Fitting a minibinder to the chaperone modulator CbpM

How can a small helical protein cover a strip of greasy side chains while accommodating the charged groups around it? That is the problem posed by this site on CbpM, a chaperone modulator from Alphaproteobacteria, where leucines and valines lie close to glutamates and arginines. Every structure and outcome described here is computed, and none rests on a binding measurement.

The target sequence is: MMRADEIVKAITALRRSDLDTWLSEKLIFAQEWEGEPIFSAMECARIRLICMLRYELEIDPETLPVVLSLVDQLYQTRQRLLSLAAAVAAQDESVQAAVFASLGRECGSACKKDPVSGVIGV

The starting minibinder, 75 residues long, is: MSSDAFDKLTAEQFRRLWKRMRPKMKKLIEREGGEDSEAIQEFEELDERMKKAKSKEDIAEVISLMLELLLEVVL

The binder's first helix lies along the target from M52 to V66, while its third helix meets a surface that includes the target's L49, L70, V71 and L74. Substitutions are always in the binder. Each variant is made from, and compared with, the parent sequence, meaning the best design so far.

What does E68Y + L71F + L75Y do? It underperforms in silico. In the parent sequence, these residues at the binder's C-terminal end all touch the target: E68 meets L74 and pairs with R78, L71 rests on L49 and Y75, and L75 lies against R48. The variant has no reliable pose. Three aromatic rings may crowd this end, but their effects cannot be separated.

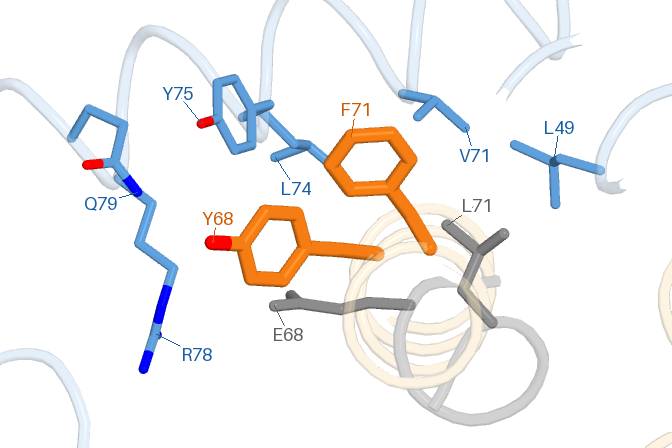
E68Y and L71F near the target's L49, L74, Y75 and R78, with old side chains in gray, new ones in orange and target residues in blue. These views use one predicted model apiece and draw its polar contacts as dashes; the text follows the consensus of the predictions, so the two can differ.

How does A60L + L65V + E68F fare? It is predicted to destabilize the complex. On the third helix, A60 originally touches the target's L70, and L65 has no lasting contact. Phenylalanine at 68 cannot form a salt bridge with the target's R78, which is one possible cost, though the model settles on no pose that could confirm it.

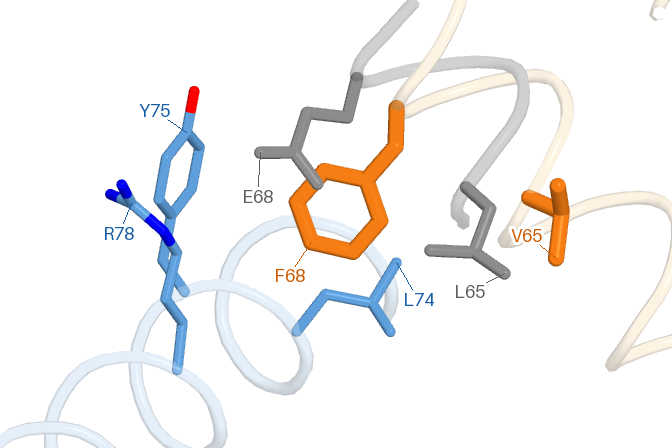
E68F and L65V, with the target's L74, Y75 and R78.

What about F6L + L17F + A60S? This variant underperforms the parent sequence in silico. The binder's F6, in the N-terminal loop, has no regular partner, whereas L17 in the first helix meets the target's T63 and A60 meets its L70. Extra bulk at 17 or polarity at 60 might be responsible, but the new pose is too uncertain to tell.

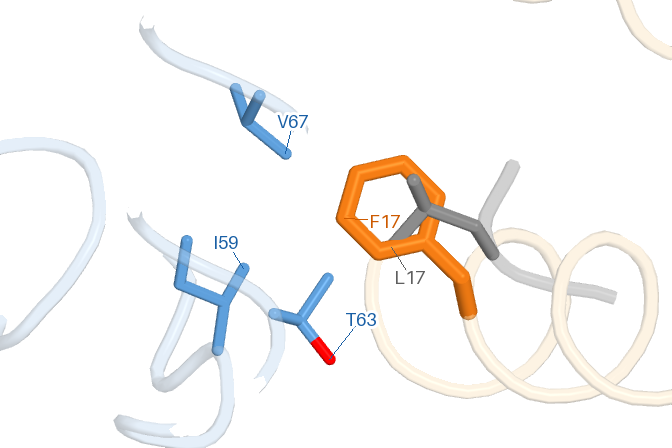
L17F beside the target's I59, T63 and V67.

Does M1S make a difference? The predicted stability stays about the same. Neither methionine nor serine at the binder's tip keeps hold of the target. The binder's L17 picks up a contact with the target's V67, to no evident benefit, and the parent sequence is retained.

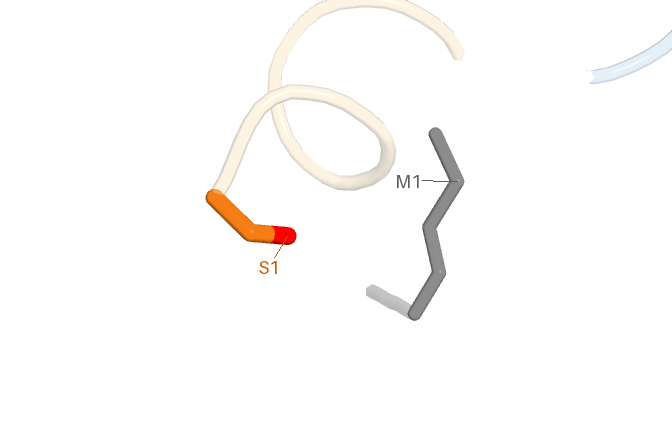
M1S, with the old binder laid onto the new pose and no target residue near enough to draw.

What follows from L17K + K24G + S64Y? The model predicts a destabilized complex and cannot place the binder with confidence. Lysine puts a charge where L17 meets the target's T63, and tyrosine adds bulk where S64 meets its L74. Glycine, a poor helix former, removes a first-helix side chain that lies on the target's L57 and pairs with its E58. Any of these could contribute.

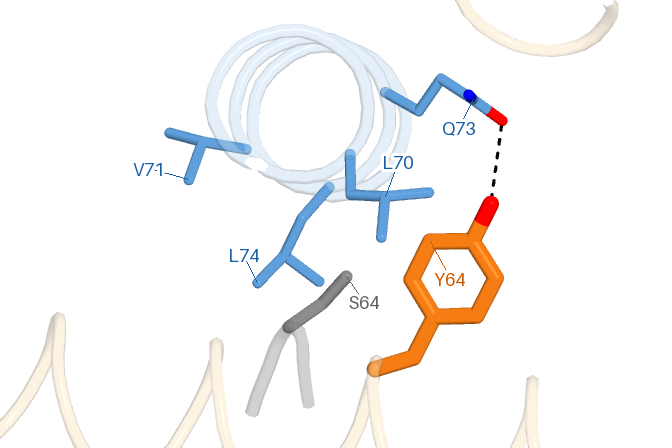
S64Y among the target's L70, V71, Q73 and L74.

How does M1K + E68Y + L75Y compare? It underperforms in silico, with no dependable pose. Since the binder's first residue has no stable contact to lose, suspicion falls on the tyrosines, which replace the partners of the target's R78 and R48. Both also appeared in the first variant, but neither is tested alone.

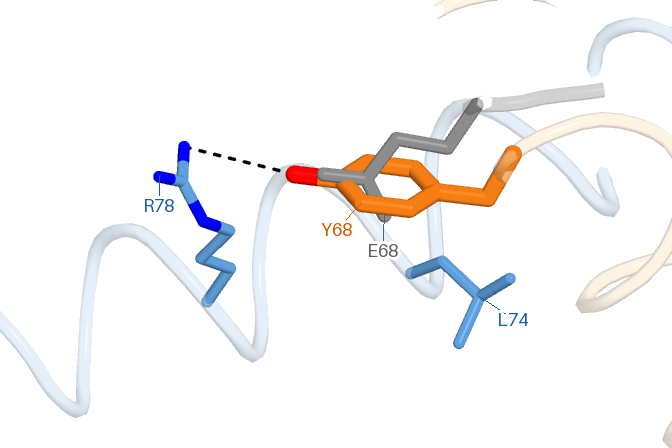
E68Y next to the target's L74 and R78.

What happens with K24Y alone? It is predicted to destabilize the complex. The binder's K24 lays its flexible carbon chain against the target's L57 and E58 and offers its positive charge to E58. Tyrosine is rigid and uncharged, and leaves no well-defined pose. Here the loss belongs to one position, though either shape or charge might explain it.

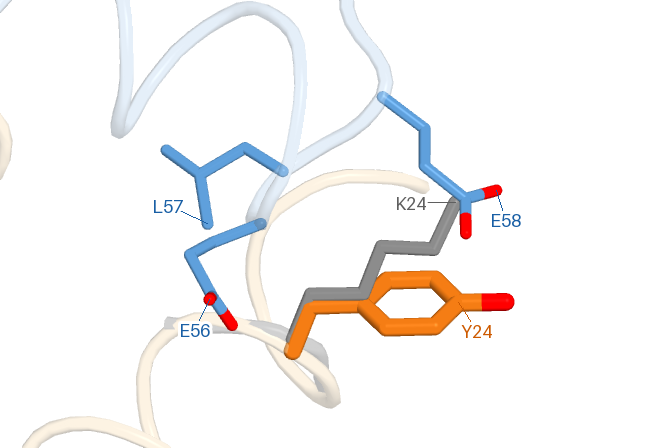
K24Y laid onto the earlier design's pose, with the target's E56, L57 and E58.

And R20K + K24E + E68Y? In silico it underperforms, and its placement is uncertain. The binder's R20 only grazes the target's T63, and lysine keeps its charge. Glutamate at 24, however, would face the target's acidic E56 and E58, while tyrosine at 68 gives up the pairing with R78. Poorer charge matching is a plausible reading.

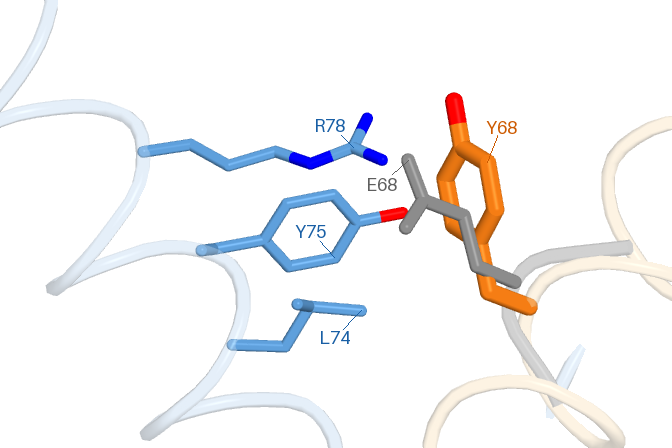
E68Y laid onto the earlier design's pose, with the target's L74, Y75 and R78.

What is the effect of A5S? The variant performs much like the parent sequence in silico and is not adopted. A5, in the binder's N-terminal loop, just brushes the target's V66, and serine makes no consistent contact. So faint a touch apparently contributes little.

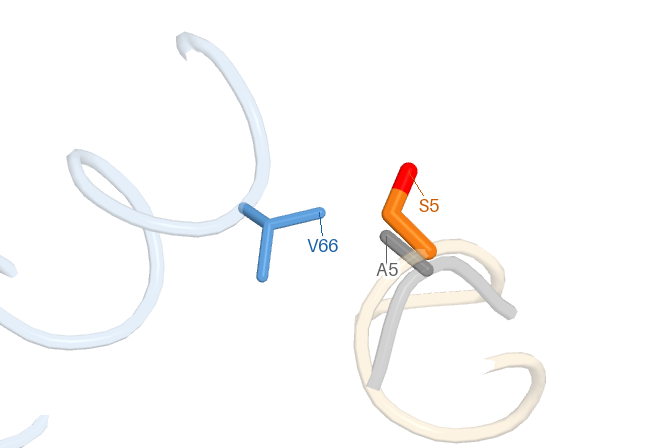
A5S and the target's V66.

Where does I63L + S64N + L67A lead? It is predicted to destabilize the complex. These residues in the middle of the third helix cover the target's L70, L74, and V67 and V71, respectively. Shrinking L67 to alanine would plausibly leave a hydrophobic gap, but with two accompanying substitutions and no trustworthy pose, that remains an inference.

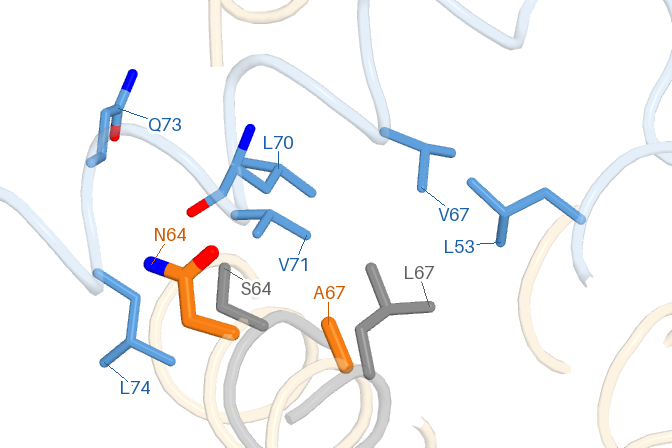
S64N and L67A laid onto the earlier design's pose, with target residues including V67, L70, V71 and L74.

What does A60K do? It outperforms the parent sequence in silico by a wide margin. Like alanine, lysine touches the target's L70, but it also reaches Q73 to form a hydrogen bond. A long carbon chain with a polar tip seems suited to this border between greasy and polar surface. Elsewhere, the binder's R20 gains a salt bridge with the target's D60, and its L75 meets the target's M52. The binder's K24 loses its salt bridge with E58, so that pairing appears dispensable. A60K is carried forward.

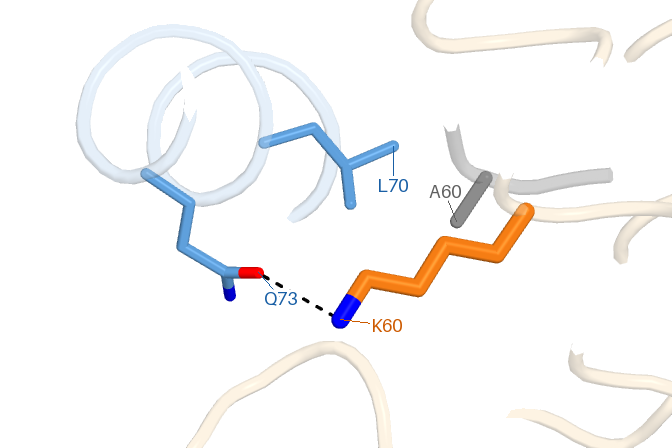
A60K with the target's L70 and Q73.

How does K24H fare? It is predicted to destabilize the complex severely, and no convincing pose remains. In the current parent sequence, K24 rests on the target's L57 and E58 without a salt bridge, so a broken ion pair is an unlikely explanation. Histidine, like tyrosine, may fail to reproduce the fit of a long, flexible, positive side chain beside this acidic stretch.

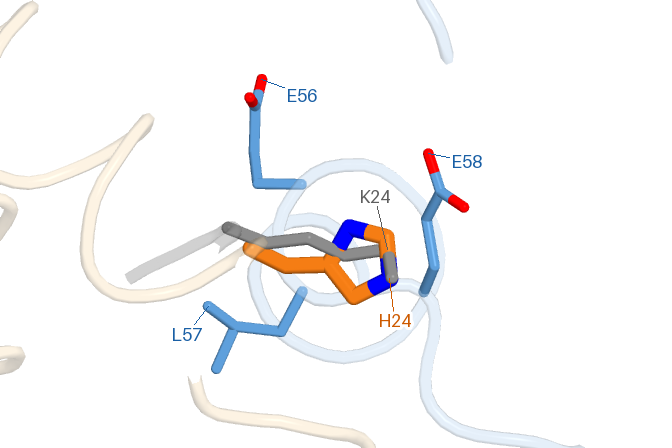
K24H near the target's E56, L57 and E58.

Does E68D change anything? Predicted stability is essentially unchanged. The binder's E68 now only skims the target's L74 and R78, whereas the shorter aspartate lies against L74 and forms a salt bridge with R78. The added contact brings no clear advantage, so glutamate stays. Either acid seems acceptable.

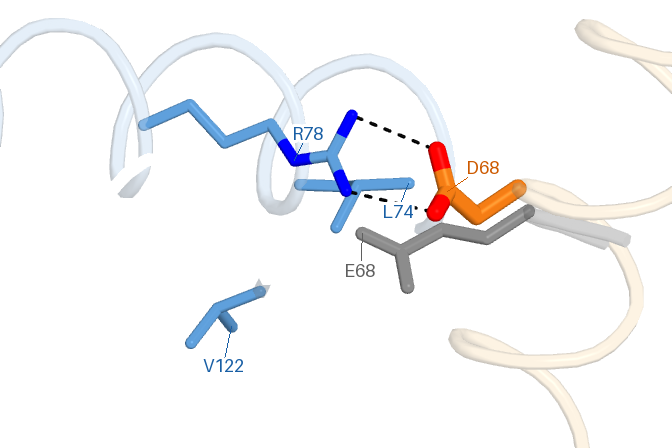
E68D with the target's L74, R78 and V122.

What comes of A5P? It is predicted to stabilize the complex. In this parent sequence, A5 sits against the target's V66; proline keeps that contact and extends it to S69. Its ring adds nonpolar surface and restricts the backbone, which may steady the binder's loop. A5P joins A60K in the parent sequence.

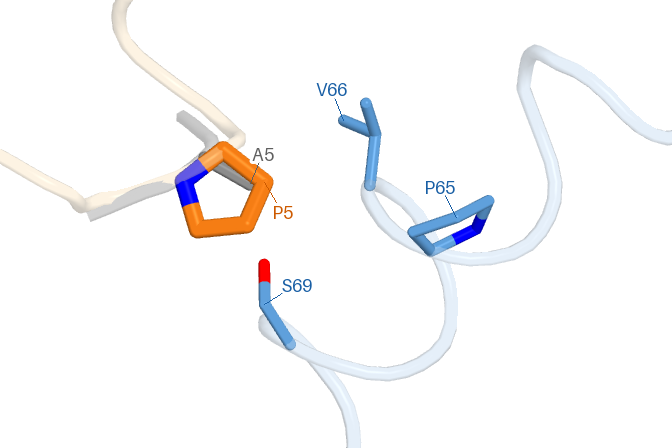
A5P beside the target's P65, V66 and S69.

How does F14S + S64W + L75P compare? It underperforms in silico. S64 touches the target's L70 and L74 only lightly, while tryptophan spreads over Q73, L74 and T77. The binder's F6 also reaches the target's V66, and its K24 pairs with E58 again. However, serine at 14, in the first helix, loses phenylalanine's contact with V66, and proline at 75 loses leucine's contacts with the target's L49 and M52. Those hydrophobic losses probably outweigh the gains, leaving tryptophan's own effect unknown.

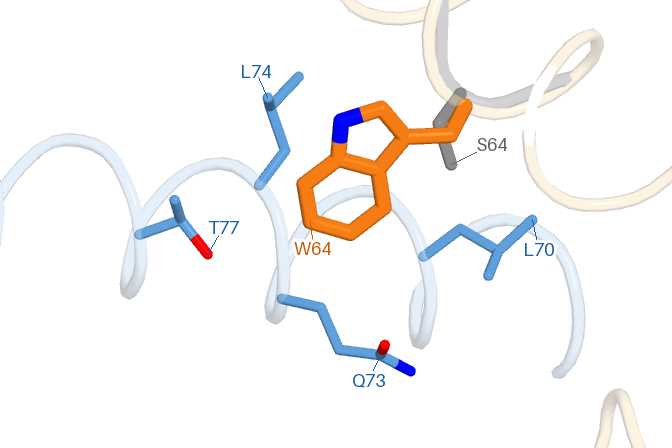
S64W with the target's L70, Q73, L74 and T77.

What about E45Y + L67R + L70I? The prediction is a heavily destabilized complex with no reliable pose. E45, in the binder's second helix, has no regular target contact, and the binder's L70 lies on the target's M52. Arginine at 67 brings a charge to where leucine nestles among the target's V67, L70 and V71. Burying that charge is the likeliest cost, although it is not isolated.

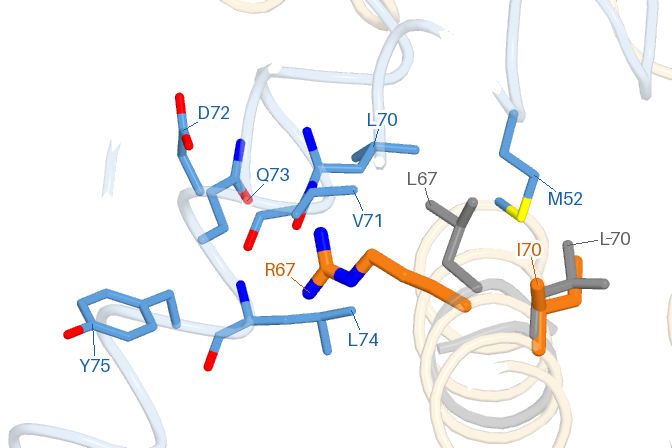
L67R and L70I laid onto the earlier design's pose, with target residues including M52, L70, V71 and L74.

What is the result of F6I + E61Y + L71I? The variant outperforms the parent sequence in silico. Isoleucine at 6 keeps phenylalanine's contact with the target's L70 and adds S69. Isoleucine at 71 settles against the target's L49 and Y75, where leucine now scarcely reaches L49. Position 61, in the third helix, has no steady partner either way. The gain comes although the binder's P5 leaves S69, its R20 loses the salt bridge with D60, and its K60 loses the hydrogen bond to Q73. Closer hydrophobic packing may compensate, but no substitution can claim the credit alone. All three are carried forward.

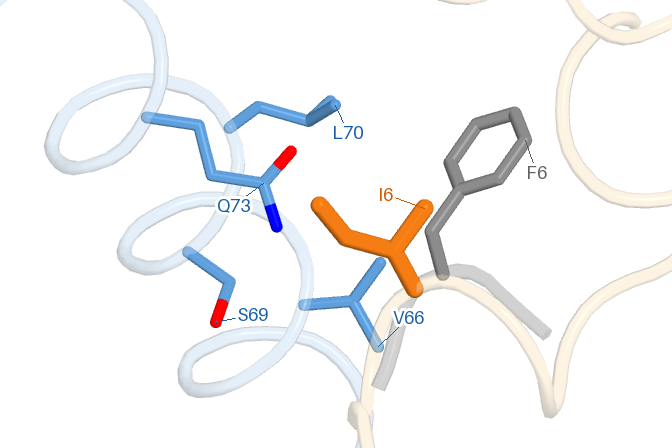
F6I among the target's V66, S69, L70 and Q73.

What does L9W do? It performs about as well as the parent sequence in silico. L9, in the binder's N-terminal loop, rests on the target's V66, and tryptophan reaches T63 as well. There seems to be room for the ring, but the wider contact brings no predicted gain, and leucine stays.

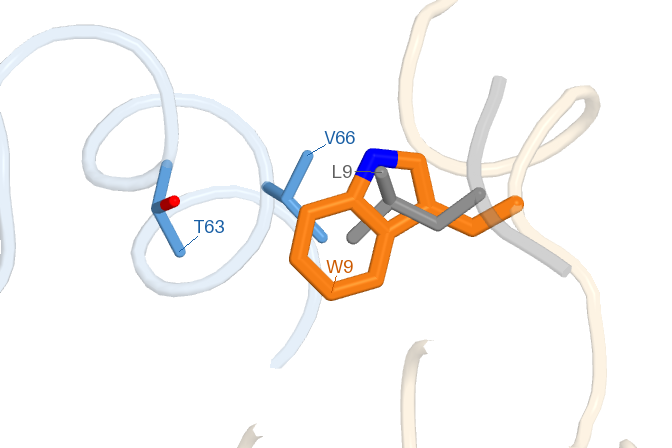
L9W against the target's T63 and V66.

The best design overall is therefore A5P + F6I + A60K + E61Y + L71I. It far outperforms the starting design in silico, and its interface is predicted with confidence.

Its sequence is: MSSDPIDKLTAEQFRRLWKRMRPKMKKLIEREGGEDSEAIQEFEELDERMKKAKSKEDIKYVISLMLELLIEVVL

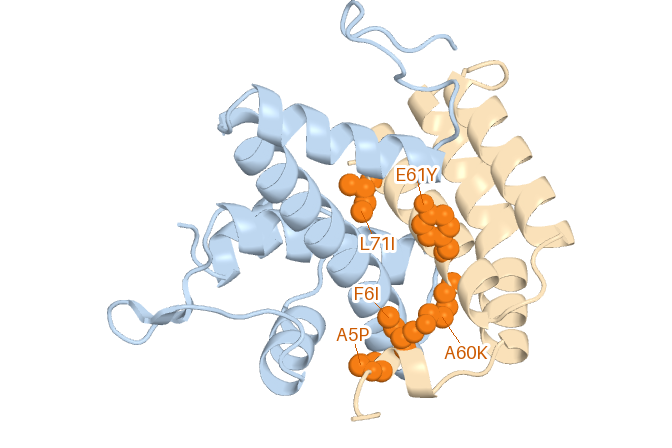
The final complex, with the target in pale blue, the binder in pale orange and side chains that differ from the start as orange spheres.

What does this target want from a binder? The predictions favor broad hydrophobic coverage. The binder's P5, L9 and F14 gather around the target's V66, while its L17, M21, M25 and L28 cover the target's T63, I59, L57 and M52, respectively. The binder's I6 and I63 meet the target's L70, and its L67 covers V67 and V71. Farther along, the binder's L70, I71, V74 and L75 cover the patch formed by the target's L49, M52 and Y75. Many of these roles are read from the modelled structure without a separate test.

Among single substitutions, the predictions favor lysine at binder position 60 and proline at 5. They also favor keeping lysine at 24, and accept either acid at 68, opposite the target's R78. The binder's R31 pairs with the target's E56 in the final model, but polar contacts come and go, and adding one does not guarantee a gain.

The clearest things to avoid are tyrosine and histidine at binder position 24. On weaker evidence, drawn from combined substitutions, the predictions also disfavor a small or charged residue at 67, aromatic rings at 68, 71 and 75, and the loss of hydrophobic contact at 14 and 75.